Designing a minibinder against D-ribose pyranase

A histidine in a loop, with a glutamate close by on either side, is the most distinctive residue of this site on D-ribose pyranase from Corynebacterium glutamicum. The binder is an 84-residue helical miniprotein, and every substitution is made in it. All structures and changes in binding are computed predictions, unconfirmed by measurement.

Target sequence: MKKSGLLNPDLCYAIARLGHTDTWAVADCGLPIPEHVEIIDLALVFGIPTFEQVLNALKPEVVVEGAVIAEGAPERIREMVDTDVEVVTHEELKAQLAECAFVIRTGETTAYANVIFKSGVAF

Starting binder: HLSPEEAAERERMRRGAYRLMDTFLGQVREAKAEGRPVPRYMVKERREKVQRLVEKLGDDDLRAAFERYLREAAALLGLREADL

Structure prediction before any mutation:
Amino acid sequence: MKKSGLLNPDLCYAIARLGHTDTWAVADCGLPIPEHVEIIDLALVFGIPTFEQVLNALKPEVVVEGAVIAEGAPERIREMVDTDVEVVTHEELKAQLAECAFVIRTGETTAYANVIFKSGVAF
Amino acid sequence: HLSPEEAAERERMRRGAYRLMDTFLGQVREAKAEGRPVPRYMVKERREKVQRLVEKLGDDDLRAAFERYLREAAALLGLREADL
């Protein structure tokens, strides 16, 4: 058993396999995700887990070198992201999901609370 | 017949289908090595997702890969292919 950190085995597996420049996303509970994209579904009920809870659990485990958010995302979403952020239309964000290695689905109900991350390197 | 955009989308779906099979088999092997169960609903959901992509794309190499995936998954899980 792990002492701390991420417990979800599918999530641990997915982030361990990220290569440099792979993209992946953290999404609200309603974001339509293309059929061919892996979904790591953490949603329990509406509002749980929140986007912030999931992101805070991920930050110690991943290296990112860029992020994409949609126009209309709450300012607090941008403020949680500790890397360069590109703002695109919501339709463009949805189109970019097709390239993601996986999408983490949260219980977040806030509209446009979605971020696509680009995987960096630790060294 | 296909535009560059349509061809690119089909290739993304093709790559995605291979990835879905590869990652799931890896997850099953890891779970088995650690003595953890693999829930039957996850097996069924993954099979159905890949099958829809195989049918949509009509790619013979992908279909052959899917048939190998079914055999490997059945063997790892101790199931019949029909029960995946």
């Amino acid at each position: 058993m792990k002492k701390s950190g991420l417990l979800n085995p599918d999530l641990c597996y997915a982030i361990a396999r990220l290569g440099h420049t792979d993209t992946w996303a953290v999404a609200d509970c309603g974001l339509p995700i293309p059929e061919h994209v892996e979904i790591i579904d953490l949603a329990l009920v509406f509002g749980i887990p929140t986007f912030e809870q999931v992101l805070n659990a991920l930050k110690p485990e991943v290296v990112v070198e860029g992020a994409v958010i949609a126009e209309g995302a709450p300012e607090r979403i941008r403020e949680m992201v500790d890397t360069d952020v590109e703002v695109v239309t919501h339709e463009e964000l949805k189109a970019q999901l097709a390239e993601c290695a996986f999408v983490i689905r949260t219980g977040e109900t806030t509209a446009y609370a979605n971020v696509i991350f680009k995987s960096g390197v630790a060294f | 017949h296909l535009s560059p955009e349509e061809a690119a989308e089909r290739e993304r779906m093709r790559r995605g289908a291979y990835r879905l099979m590869d990652t799931f088999l890896g997850q099953v092997r890891e779970a088995k090595a650690e003595g953890r169960p693999v829930p039957r609903y996850m097996v069924k959901e993954r099979r159905e997702k890949v099958q829809r992509l195989v049918e949509k794309l009509g790619d013979d190499d992908l279909r052959a890969a899917f048939e190998r995936y079914l055999r490997e998954a059945a063997a790892l899980l101790g199931l019949r292919e029909a029960d995946l």

The first variant changes Arg19 to Ile in helix 1 and Lys49 to Asp in helix 2. The starting design has no reliable placement on the target, so neither has contacts to describe. How would the pair change predicted engagement?

Result: It leaves engagement equally poor, and the starting design remains the running best. There is still no credible complex to interpret.

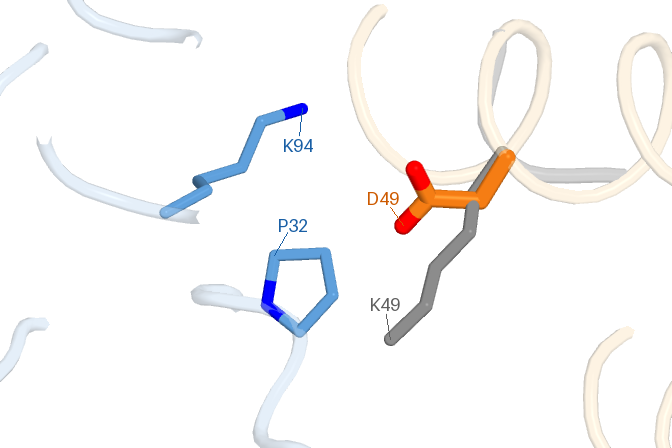
Lys49 to Asp with target Pro32 and Lys94, the old side chain in gray, the new in orange and target residues in blue. Dashes in these pictures mark polar contacts in a single prediction; only those that persist from model to model count as bonds in the text.

Answer with up, down or flat: how does changing Met42 to Lys and Lys49 to Arg, both in helix 2 of the unplaced starting design, affect predicted binding?

Result: Up, by a large margin, and both are carried forward. Lys42 forms a salt bridge with target Asp10, while Arg49 lies against target Glu35 and hydrogen-bonds to the backbone of target Val37. Together they probably anchor helix 2 on this acidic surface.

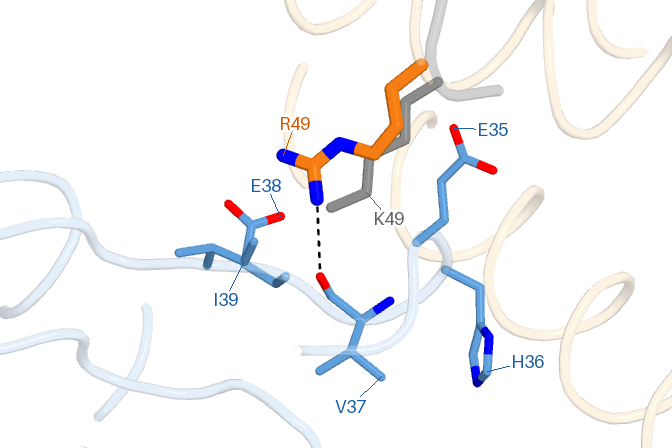
Lys49 to Arg with target residues Glu35 through Ile39.

In helix 1, Glu9 makes no lasting contact and Met13 rests on target His36. Does predicted binding survive Glu9 to Lys and Met13 to Leu intact?

Result: No, it weakens. Lys9 stays free and Leu13 still meets the histidine, but binder Arg49 and Arg52 stop packing against target Glu35, and Arg49 loses its bond to target Val37. The cost may come from a shift of helix 2.

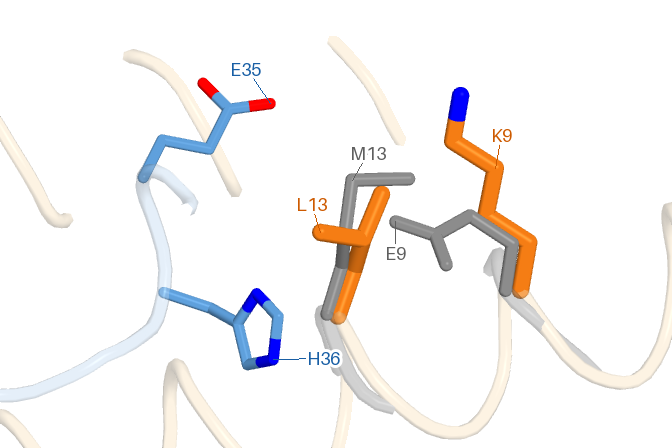
Met13 to Leu and Glu9 to Lys with target Glu35 and His36.

Arg12 in helix 1 lies against target Ala98 and Glu99, forming a salt bridge with the latter, while Met13 meets target His36. What do Arg12 to Ser and Met13 to Glu do to predicted recognition?

Result: Recognition improves slightly, making this the running best. Ser12 hydrogen-bonds to target His36, Glu99 and the Ala98 backbone, and Glu13 keeps the histidine contact. These short polar bonds may just outweigh the contacts that binder Leu53 and Lys56 lose with target Glu35.

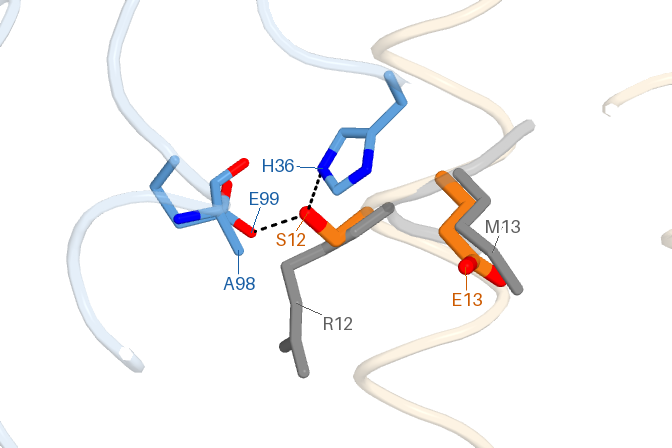
Arg12 to Ser and Met13 to Glu with target His36, Ala98 and Glu99.

Further along helix 1, Tyr18 has no stable partner and Gln27 leans on target Tyr13. True or false: with Tyr18 to Arg and Gln27 to Arg, the variant is predicted to bind less tightly than the running best.

Result: False; binding is roughly equal, and neither is kept. Arg18 stays free, while Arg27 adds salt bridges to target Asp10 and Glu38. Binder Arg49 loses its packing on target Glu35 and its bond to Val37, which may cancel the gain.

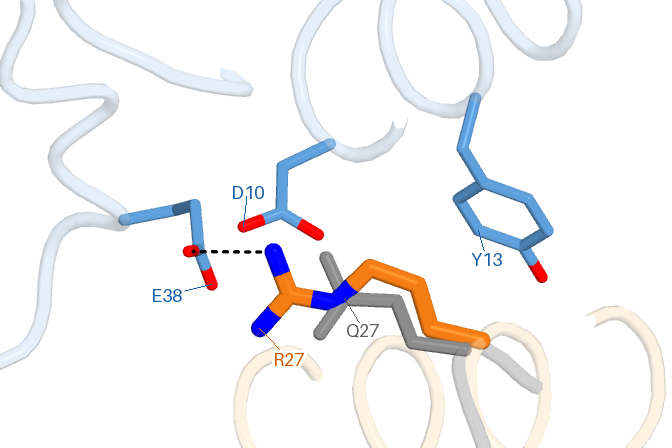
Gln27 to Arg with target Asp10, Tyr13 and Glu38.

Gln27 lies against target Tyr13, which Glu30, a helical turn later, only grazes. Is predicted binding worse or better with Gln27 to Met and Glu30 to Val?

Result: Neither; it is about unchanged, and the running best stands. Both new side chains contact the tyrosine, and Met27 also reaches target Asp10. Extra nonpolar contact here seems to add little.

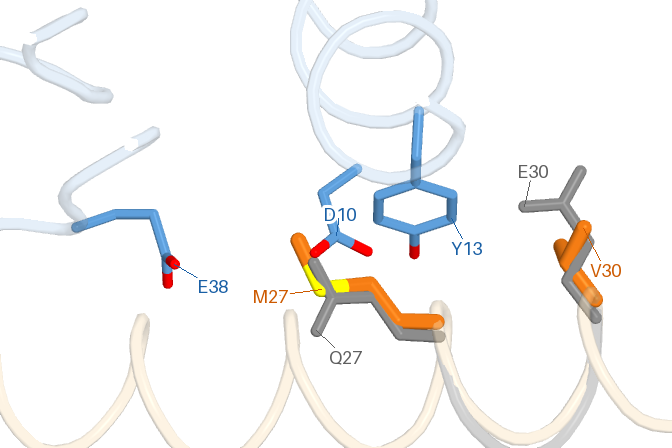
Gln27 to Met and Glu30 to Val with target Asp10, Tyr13 and Glu38.

At the same two positions beside target Tyr13, how would Gln27 to Met and Glu30 to His change predicted engagement?

Result: It weakens engagement. Met27 makes the same contacts as in the previous variant and His30 meets the tyrosine, but binder Thr23 loses touch with that ring. Only position 30 separates the two variants, suggesting that histidine fits less comfortably than the smaller valine.

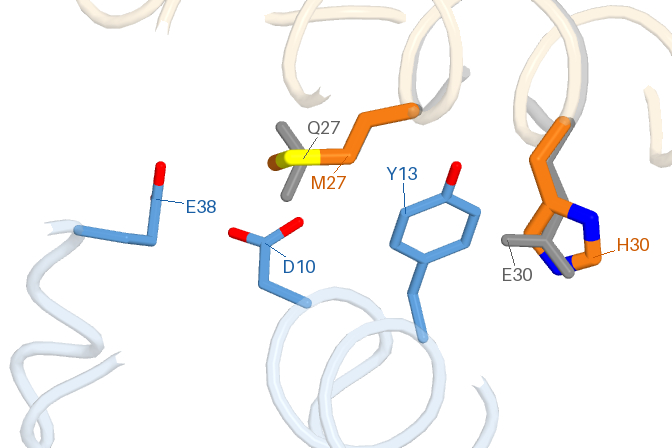
Gln27 to Met and Glu30 to His with target Asp10, Tyr13 and Glu38.

In helix 1, Arg15 forms a salt bridge with target Glu99, and Asp22 has no consistent contact. Do Arg15 to Lys and Asp22 to Ile send predicted binding up or down, or leave it flat?

Result: Down. Lys15 keeps the bridge and Ile22 brushes target Tyr13, so the contacts do not explain the decline.

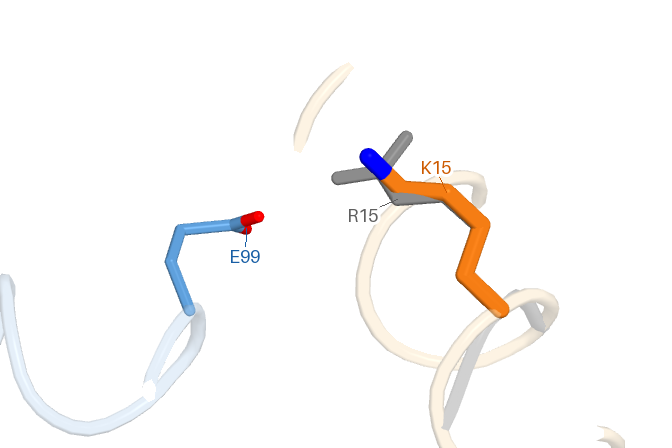
Arg15 to Lys with target Glu99.

Ser12 hydrogen-bonds to target His36, Ala98 and Glu99, and Leu53 in helix 2 rests on the same histidine. Does predicted binding survive Ser12 to Leu and Leu53 to His intact?

Result: No, it weakens. His53 bonds to the backbone of target Glu35 and His36, but Leu12 merely lies against target Glu99, which loses its bridge to binder Arg15. Leucine's side chain cannot replace serine's hydrogen bonds, a likely part of the cost.

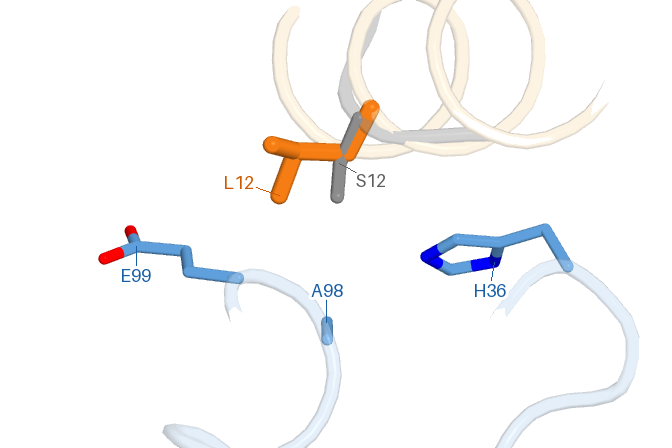
Ser12 to Leu with target His36, Ala98 and Glu99.

Thr23 in helix 1 contacts target Tyr13, and Leu53 contacts target His36. What is the predicted effect of Thr23 to Arg and Leu53 to Tyr on recognition?

Result: Recognition suffers greatly. Arg23 only skims target Tyr13 and its surroundings. Tyr53 sits against target Glu35 and His36 and bonds to the latter's backbone, while binder Arg49 stops packing on that glutamate. Either larger side chain may crowd the interface.

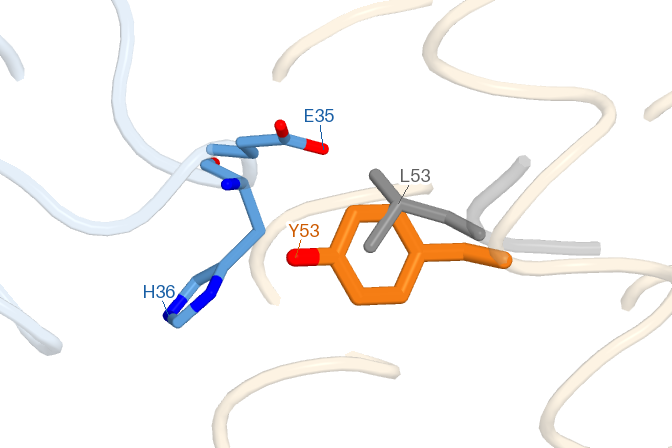
Leu53 to Tyr with target Glu35 and His36.

Thr23 and Gln27 both rest on target Tyr13. True or false: with Thr23 to Asn and Gln27 to Arg, the variant is predicted to bind less tightly than the running best.

Result: False; it is predicted to bind slightly more tightly, and both are carried forward. Asn23 hydrogen-bonds to target Glu38, and Arg27 forms a salt bridge with it while lying across target Asp10 and Tyr13. Arg27 brings no net gain alongside Arg18, so the benefit may depend on sharing this glutamate with Asn23.

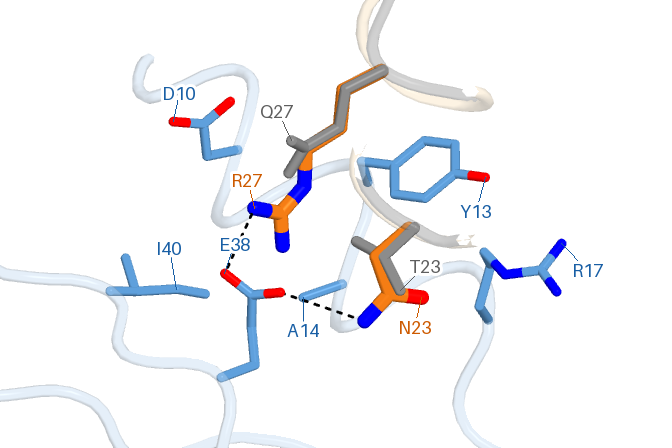
Gln27 to Arg and Thr23 to Asn with target Asp10, Tyr13, Arg17 and Glu38.

Arg27 now pairs with target Glu38, and Arg52 in helix 2 with target Glu35. Is predicted binding worse or better with Arg27 to Met and Arg52 to Lys?

Result: Worse. Lys52 preserves its salt bridge, whereas Met27 keeps only the contacts with target Asp10 and Tyr13. The lost charge pair is a plausible cause, although binder Arg49 also loses its packing on target Glu35.

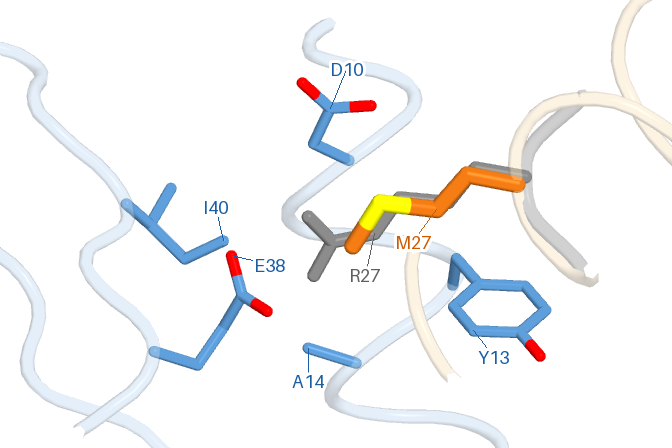
Arg27 to Met with target Asp10, Tyr13 and Glu38.

In helix 1, Gly26 grazes target Tyr13, and Glu30 lightly touches target Pro9 and Tyr13. How would Gly26 to Phe and Glu30 to Tyr change predicted engagement?

Result: It weakens engagement sharply. Phe26 settles against target Arg17 and Tyr30 against target Tyr13, but binder Arg27 loses its hold on target Asp10 and Glu38. The rings apparently gain their contacts at the expense of more useful ones.

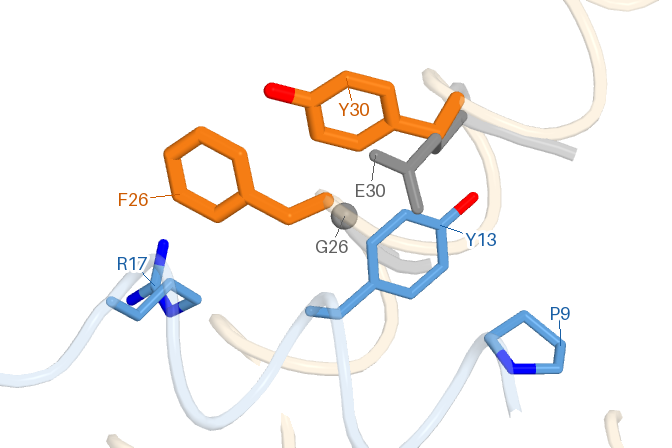
Glu30 to Tyr and Gly26 to Phe with target Pro9, Tyr13 and Arg17.

Glu13 lies against target His36, and Arg46 in helix 2 forms a salt bridge with target Glu38. Up, down or flat: how do Glu13 to Ser and Arg46 to Asn affect predicted binding?

Result: Far down. Ser13 scarcely reaches the histidine, Asn46 has no lasting partner, and a bridge between binder Asp22 and target Arg17 disappears. Both replacements may be too short, though their effects cannot be separated.

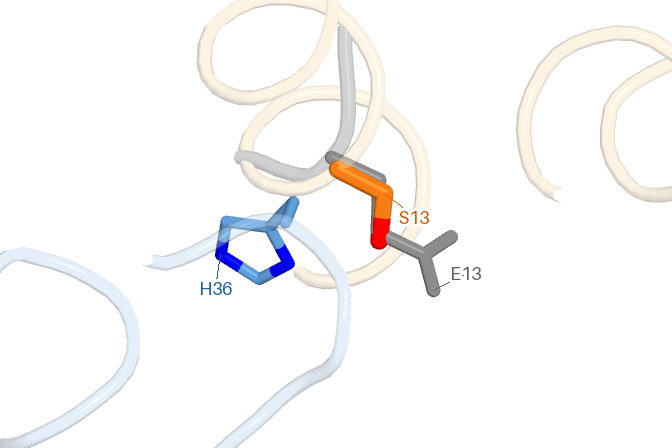
Glu13 to Ser with target His36.

Ser12 bonds to target His36, Ala98 and Glu99, while Gly16, a turn along helix 1, just brushes the histidine. Does predicted binding survive Ser12 to Glu and Gly16 to Ser intact?

Result: No, it weakens severely, and the binder can no longer be placed reliably. With no contacts to inspect, repulsion between Glu12 and target Glu99, or crowding by Ser16, remains conjecture.

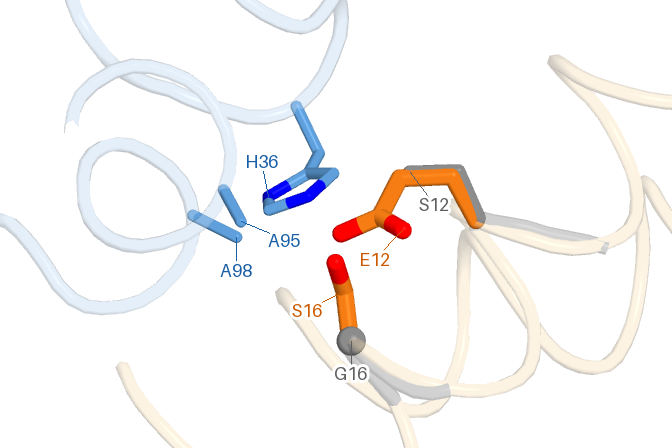
Ser12 to Glu and Gly16 to Ser with target His36, Ala95 and Ala98.

Asn23 hydrogen-bonds to target Glu38, and Arg36, in a binder loop, grazes target Pro9. What happens to predicted recognition with Asn23 to Trp and Arg36 to Met?

Result: Recognition suffers. Met36 makes no stable contact. Trp23 covers target Asp10, Tyr13 and Glu38, while binder Arg27 loses both acidic partners, suggesting that the bulky ring displaces it.

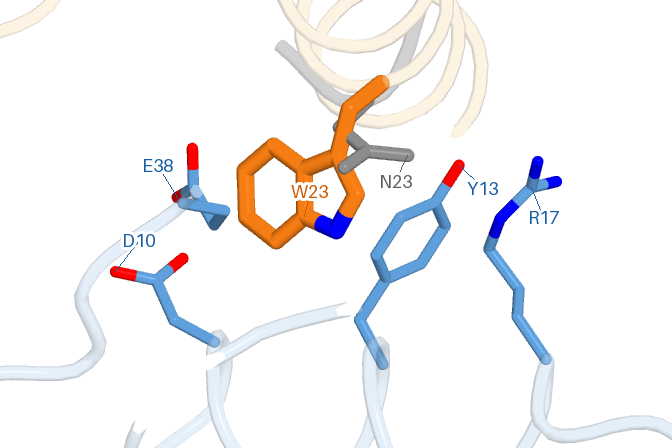
Asn23 to Trp with target Asp10, Tyr13, Arg17 and Glu38.

The best design overall combines Met42 to Lys, Lys49 to Arg, Arg12 to Ser, Met13 to Glu, Thr23 to Asn and Gln27 to Arg. It is predicted to bind far better than the start, with moderate confidence in the modelled interface.

Final binder: HLSPEEAAERESERRGAYRLMDNFLGRVREAKAEGRPVPRYKVKERRERVQRLVEKLGDDDLRAAFERYLREAAALLGLREADL

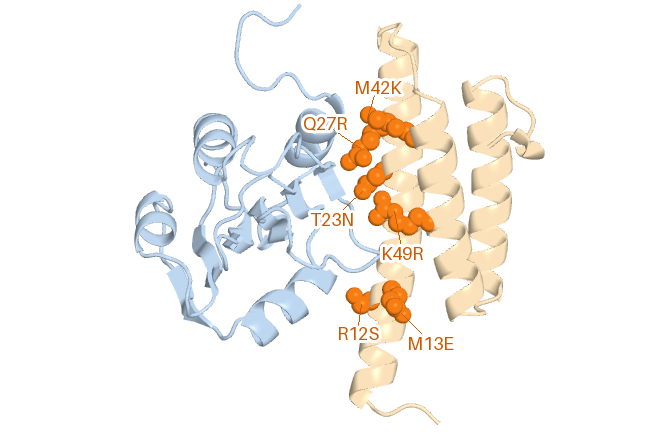
The final complex, with the target pale blue, the binder pale orange and side chains that differ from the start as orange spheres.

Against this target, the predictions favor long, positive side chains facing the acidic residues: binder Lys42 at target Asp10, Arg27 and Arg46 at target Glu38, Arg49 and Arg52 around target Glu35, and Arg15 at target Glu99. Binder Asp22 supplies the opposite charge for target Arg17. They also favor compact hydrogen-bonding residues, serine at binder position 12 and asparagine at 23, with Glu13, Leu20 and Leu53 providing enough length to pack around target His36.

Since substitutions come in pairs, the cautions are tentative. The predictions disfavor variants with large side chains at binder position 23, rings at 26, 30 or 53, leucine or glutamate at 12, or shortened residues at 13 and 46. Added packing tends not to pay when it disturbs existing salt bridges and hydrogen bonds.